The target was the C-terminal barrel domain protein of a Brevibacterium glycine cleavage T-protein. Its binding site comprised a helix and nearby loops, with hydrophobic side chains lying among basic ones.

Target sequence: MSAVYGTGYRSSEIAHLGSPLREQRALADLKAVADLSSMSILTLTGPDSLTWLNSLTTQKLDVAQPGTSTETLVLSPTGHIEHWAYVYVADDCVWLLIDGDGKPLQEFLESMKFMMRVDIRDVSDEYTVVGSNGEVENLEPVIQWIDPWPNITPGGTSYVAVKDHPGSAFDFRLNVCRDREGLNIVGRDAWEALRIEAWRPAVADCDHKTLVGEIDVLRTGVHLAKGCYRGQEAVARVHNLGQVPRRLVFLHLDGSEHAVVSPGDPILGPARGAERQVGAVTSAAIHYELGPIALGLVKRTVDPEAELAVLSDDGNTRVSATQELIVGTQKETVTVQRNPQLRR

Starting minibinder, 91 residues: SPFRDNSKYYTEKELEQANDMMDLMMELLFGDNPYPIEELFDKNGDFTEKAKDLVKKHTGIDDEKLMRRFARKYYRHLNGQGSDDDDKLLR

Computed backbone of the complex, before any changes:
Amino acid sequence: MSAVYGTGYRSSEIAHLGSPLREQRALADLKAVADLSSMSILTLTGPDSLTWLNSLTTQKLDVAQPGTSTETLVLSPTGHIEHWAYVYVADDCVWLLIDGDGKPLQEFLESMKFMMRVDIRDVSDEYTVVGSNGEVENLEPVIQWIDPWPNITPGGTSYVAVKDHPGSAFDFRLNVCRDREGLNIVGRDAWEALRIEAWRPAVADCDHKTLVGEIDVLRTGVHLAKGCYRGQEAVARVHNLGQVPRRLVFLHLDGSEHAVVSPGDPILGPARGAERQVGAVTSAAIHYELGPIALGLVKRTVDPEAELAVLSDDGNTRVSATQELIVGTQKETVTVQRNPQLRR
Amino acid sequence: SPFRDNSKYYTEKELEQANDMMDLMMELLFGDNPYPIEELFDKNGDFTEKAKDLVKKHTGIDDEKLMRRFARKYYRHLNGQGSDDDDKLLR
């Protein structure tokens, strides 16, 4: 089978190798790793690296110990997500993994360095990144970032208490390797299908005005009680208000129309007595057990029990969608109904 | 139920106005071109004249008592001084 490649920034990354559903199962069963070679890699060296990064971003990093895997966000002064980095703390440097172009984050960090004793390097050309769902045979990474998702890290929170969170069935890891020799590689599409199944938010789910509370990233990427950082006042105000303008939802999509659902597709739901656009799809996949699934951002006022729809194929196809609550008002409890046979 | 049923205590018009007001506040404070809180609320927690004009323009609400009620509740919550038990229209 010929490789199918991604688009844009992912044009050199394998999207799939001709069997995207089988690739998902291989990834899920620890028999393959996903090509994530489009990820950028920065390193920070120097004695001020952790305290400096801590002062600019949402996660508490100033006391992080070697071996720590976490994530952090750069916000605008008004609290909008500008950059997202997965953070691995090594003995003598800090690794930043970026899903996409790392240059904007590097430029921001350089502009904020002043007199801090930090050296910032782009090392993306020296390594490749592969994603795994746990320990995989013959995988010997230079560093291994272990996803804390869906656990609530110190200082974090969730607006919905979820019994048997779907992310708990996964052990996502980002593996920085010198090469991919000897590895059984699958495409990025397999990684994305499992990520969506896990309700795991990513930069793909953000637009220019996304707040941390809209996408459940308060679980693992924000410390609400740390010292000052860029955008902290806005984060605190949204959190104190107890509501967000939009909320991430999981969508189980009807497969009978054979529709192709894409990021940006309108989500329809009941609003003011009629069916109206209430949001947009942020990530979508055809899952090997669950069928068509997606993540979307919808208006806060959408009834979480309402049946929704997606307009796919440039608005030509209406696809029924059943939502599951990811973000709600504080201290809600939901039970996720999952069929174990569908997770294979 | 994970959601409070405010229909028992408020008319449909009152609930609609509260949702419109919250939607406007979210847009003004956290949207594309956010306002500083000081441009929307005075030191007493009331809406500024600018905020009242925006409320009237975008929601049609022109009731001064209602605007004062919303402004005071929002200002308390934005500053971490709100009460979940007392603020039924913010849910």

On the binder's first helix, Met22, Met26 and Phe30 covered a patch that included target Val238, Leu241 and Val244, while Glu16, Asp20 and Asp23 paired with target arginines. All structures and changes in binding described here were computed, and none was confirmed by measurement.

The starting design served as the first running best. Had Gly80→Ala been made in it, binding would probably have been severely compromised. This loop glycine only grazed target Asn240, whereas alanine made a backbone hydrogen bond to it in a shifted pose. The new bond does not explain the loss; perhaps the loop needed a conformation that glycine adopts more easily.

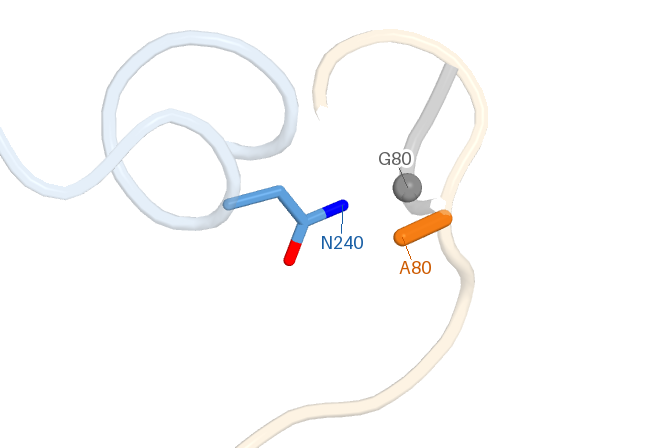
Gly80→Ala beside target Asn240, with the old side chain in gray, the new in orange and the target in blue. Dashes in these pictures mark polar contacts in a single prediction; the description keeps to bonds found in a majority of the models.

Once His58→Lys was made, the binder was predicted to grip more loosely than the running best. Neither residue, on the second helix, kept contact with the target. The pose shifted, so the effect may have been indirect.

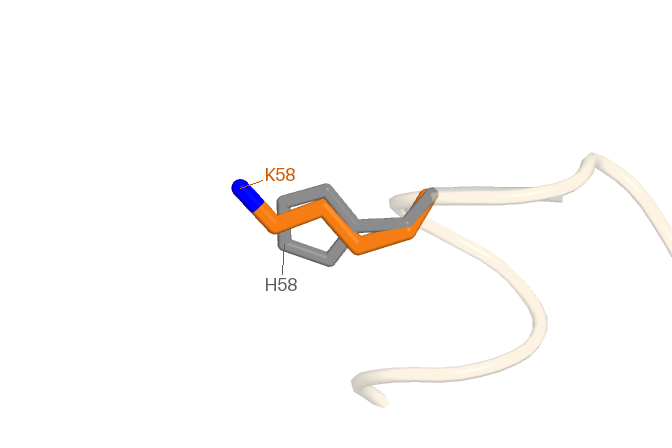
His58→Lys, with the old binder laid onto the new pose and no target residue near enough to draw.

What Met22→Val/Phe30→Lys/Asp32→Ala did, basically, was cut predicted binding sharply. Met22 had rested against target Leu241, Gln243 and Arg300, Phe30 had met Leu211, Arg237 and Val238, and loop residue Asp32 had hydrogen-bonded to target His208. The mutant could not be placed reliably. A lysine would plausibly suit this hydrophobic, basic patch poorly, but no single mutation could be blamed.

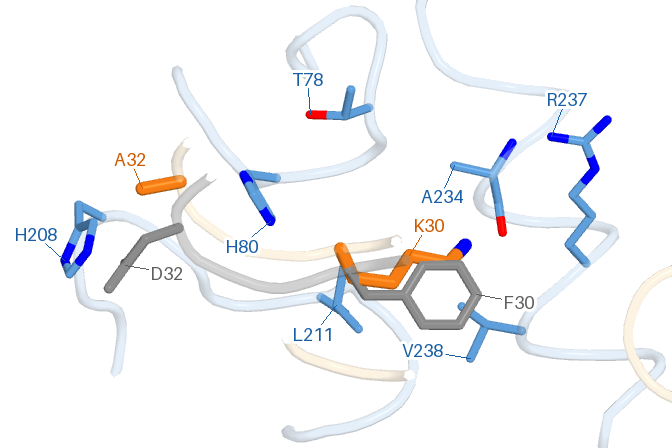
Phe30→Lys/Asp32→Ala laid onto the earlier pose, near target His208, Leu211, Arg237 and Val238.

Had Glu16→Trp been made, binding would probably have stayed about the same. The first helix lost a salt bridge to target Arg272, and tryptophan found no lasting partner. As the pose shifted, binder Tyr74 replaced His77 against target Leu241, and binder Met22 left Gln243. The bridge appeared dispensable.

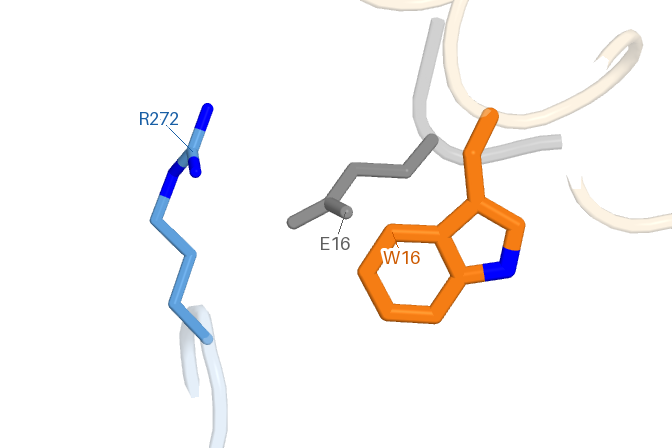
Glu16→Trp with target Arg272.

With Ile37→Leu in place, the binder was expected to hold on about as tightly as the running best. Both loop residues leaned on target Arg237 despite a shift in pose, suggesting that either branching pattern served.

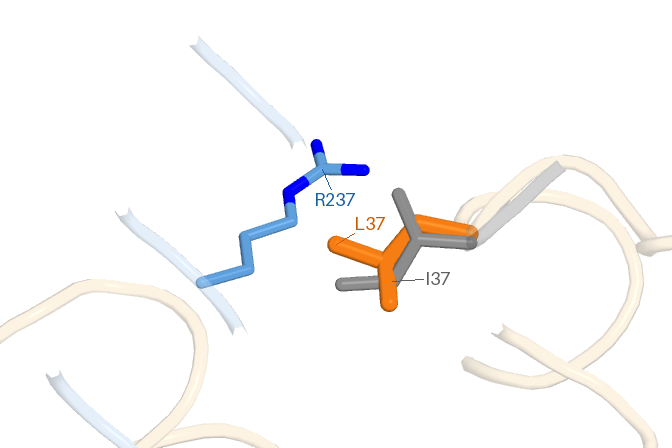
Ile37→Leu with target Arg237.

What Met26→Phe did was boost predicted binding, and this mutant became the running best. The ring met the same target residues as methionine: Leu241, Gln243, Val244 and Pro245. Being broader and more rigid, it may have filled that surface better. The pose also adjusted: binder Glu27 gained a salt bridge to target Lys209, Tyr74 reached target Leu241, and Phe30 traded target Leu211 for Ala234.

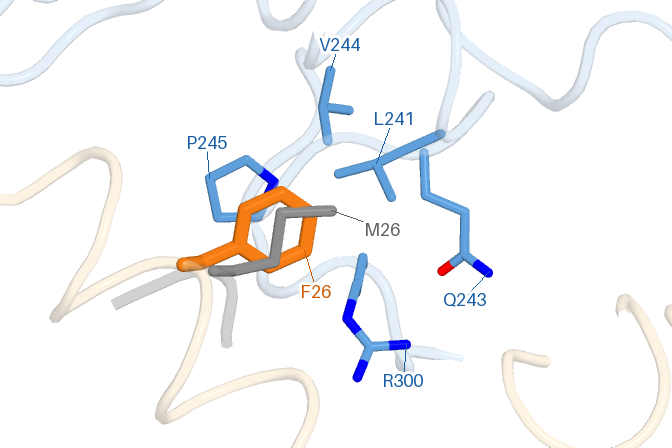
Met26→Phe among target Leu241, Gln243, Val244, Pro245 and Arg300.

Had Phe3→Leu/Phe26→Leu been introduced, binding would probably have suffered greatly. Phe3, in the N-terminal loop, had no stable contact in the running best, whereas Phe26 lay on the central patch. No dependable pose emerged for the mutant. Losing the central ring was the likelier cause, though it was not tested alone.

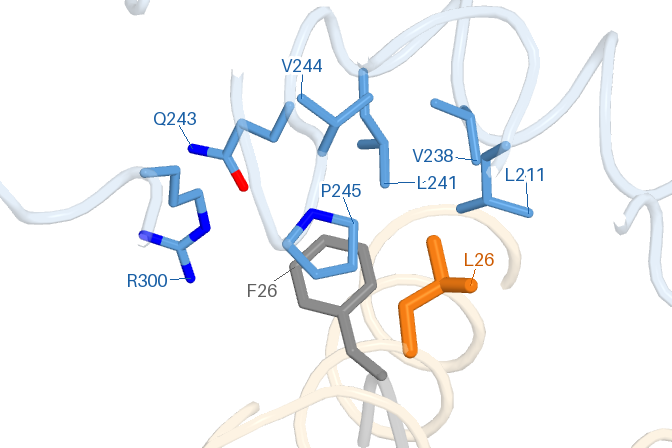
Phe26→Leu near target Val238, Leu241, Gln243, Val244 and Pro245.

Once Leu78→Met was made, the modelled grip roughly matched that of the running best, which was retained. Both third-helix residues lay against target Arg237 and Leu241 and made a backbone hydrogen bond to Asn240, as befits a conservative exchange. Binder Phe30 also regained target Leu211.

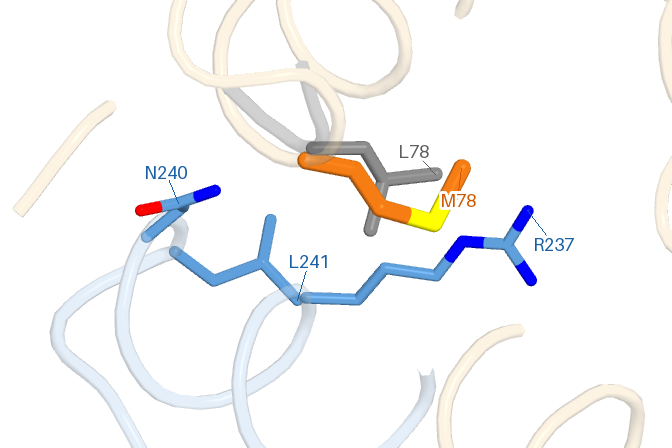
Leu78→Met with target Arg237, Asn240 and Leu241.

The effect of Phe3→Leu/Asp5→Phe was to strengthen predicted binding, and both mutations were carried forward. In a shifted pose, Leu3 nestled against target Leu241, bonded to it backbone to backbone, and made a backbone hydrogen bond to Gln243. Binder Pro2 reached target Gly242 and Phe30 recovered Leu211, while binder Leu90 lost its bond to Gln243. Position 5 had no steady contact before or after. Anchoring the N-terminal loop plausibly helped, but the credit belonged to the pair.

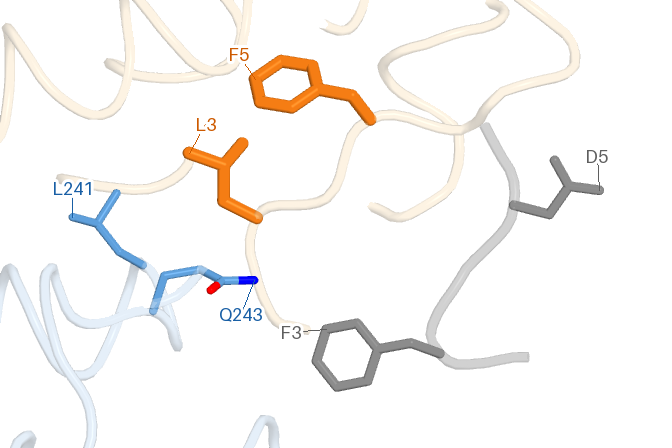
Phe3→Leu/Asp5→Phe with target Leu241 and Gln243, the old binder laid onto the new pose.

Had Glu16→Ser been made, binding would probably have been largely untouched. Serine gave up the salt bridge to target Arg272 and formed nothing in its place. Both a large and a small residue had now been tolerated here, perhaps because binder Asp20 also paired with that arginine.

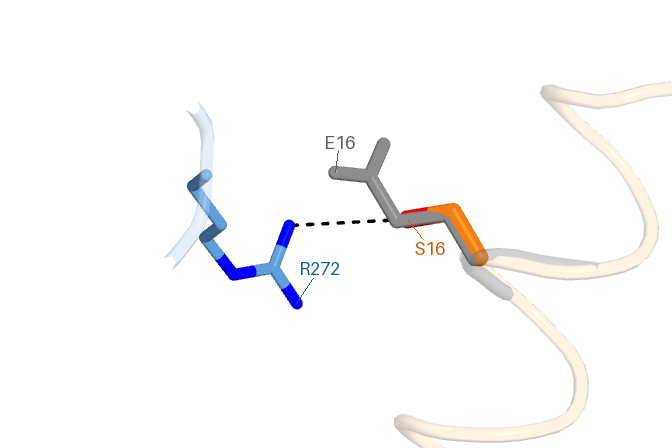
Glu16→Ser with target Arg272.

Once Glu16→Tyr/Asp20→Phe/Gly31→Ser was made, the binder was predicted to grip far more loosely than the running best. Tyr16 still touched target Arg272, but Phe20 had no partner, and both salt bridges to that arginine were gone. In the loop, Ser31 only brushed target Thr78 and His80, losing glycine's backbone hydrogen bond to His80, although binder Asp32 gained a bond there. Phe30 exchanged target Leu211 for Leu241. The lost charges, the altered loop or both could have been responsible.

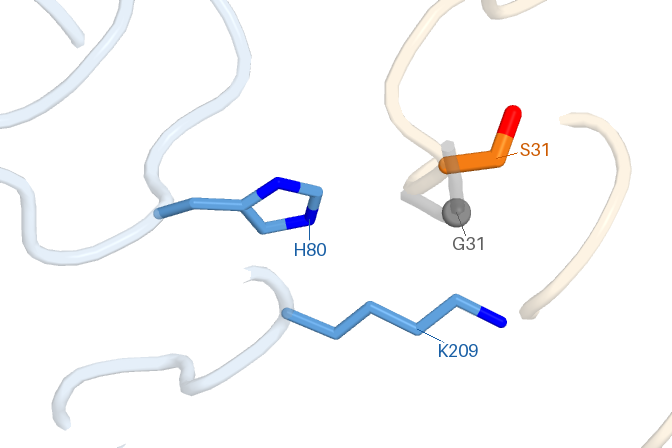
Gly31→Ser with target His80 and Lys209.

What Pro2→Leu/Phe26→Trp/His77→Tyr did was reduce predicted binding. Leu2 extended beyond target Gly242 to Gln243 and Thr329, and Trp26 added target Val238 to the contacts phenylalanine had made. However, Tyr77 on the third helix barely reached target Leu241, where histidine had rested, and Phe30 lost target Leu211. The larger ring may have crowded its neighbours, but the mutations were not separated.

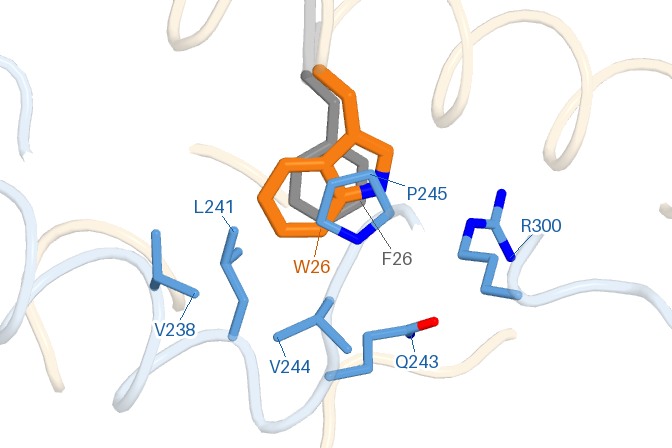
Phe26→Trp among target Val238, Leu241, Gln243, Val244, Pro245 and Arg300.

Had Ser1→Leu/Phe26→Ser been introduced, binding would probably have been much weaker. Position 1 merely skimmed target Asn240 either way. Ser26 kept only target Pro245, giving up Leu241, Gln243 and Val244, and binder Pro2 came away from Gly242. A small polar side chain presumably left the central patch poorly covered.

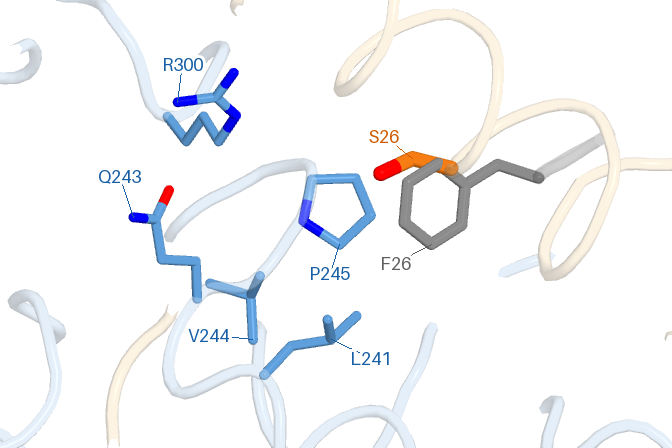
Phe26→Ser with target Leu241, Gln243, Val244, Pro245 and Arg300.

Once Pro2→Gly/Leu3→Ile/Leu78→Met was made, the binder was predicted to grip more tightly than the running best, and it took that place. Ile3 preserved leucine's backbone bonds and its contact with target Leu241, and added packing against Gln243. Gly2 only grazed the target, but its flexibility may have helped the loop settle. Met78 repeated leucine's contacts and had been neutral alone in an earlier background, which pointed tentatively to the N-terminal pair.

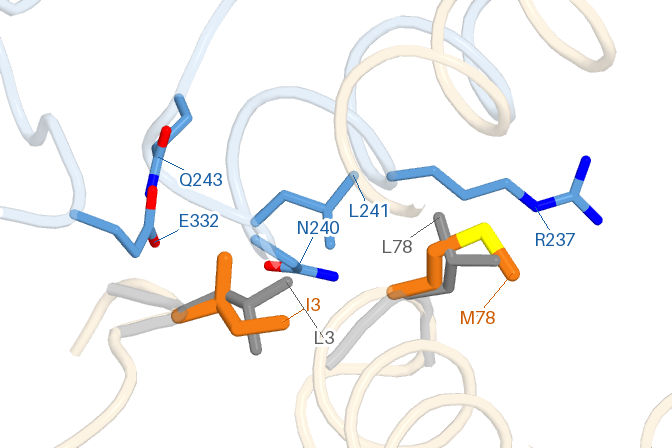
Leu3→Ile/Leu78→Met with target Arg237, Asn240, Leu241 and Gln243, the old binder laid onto the new pose.

That mutant was the best overall, predicted to bind far better than the start, from which it differed by Pro2→Gly/Phe3→Ile/Asp5→Phe/Met26→Phe/Leu78→Met.

Final sequence: SGIRFNSKYYTEKELEQANDMMDLMFELLFGDNPYPIEELFDKNGDFTEKAKDLVKKHTGIDDEKLMRRFARKYYRHMNGQGSDDDDKLLR

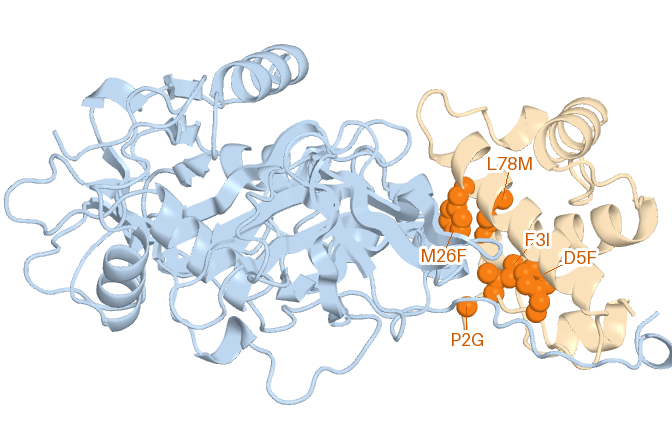
The final complex, with the target pale blue, the binder pale orange and side chains that differ from the start as orange spheres.

The predictions favored a hydrophobic centre, with binder Phe26 on target Leu241, Gln243, Val244 and Pro245, and Phe30 on target Leu211, Ala234 and Val238. They also favored an aliphatic residue at binder position 3, its backbone bonded to target Leu241, and accepted leucine or methionine at 78 and isoleucine or leucine at 37. Around this centre, the best design set Asp20, Asp23 and Glu27 against target Arg272, Arg300 and Lys209, respectively, and Asp32 against His208, while binder position 16 tolerated change.

The predictions disfavored alanine at binder position 80 and lysine at 58. On the less direct evidence of combined mutations, they also argued against leucine, serine or tryptophan at 26, a positive charge at 30, replacing Gly31, and removing both acidic partners of target Arg272.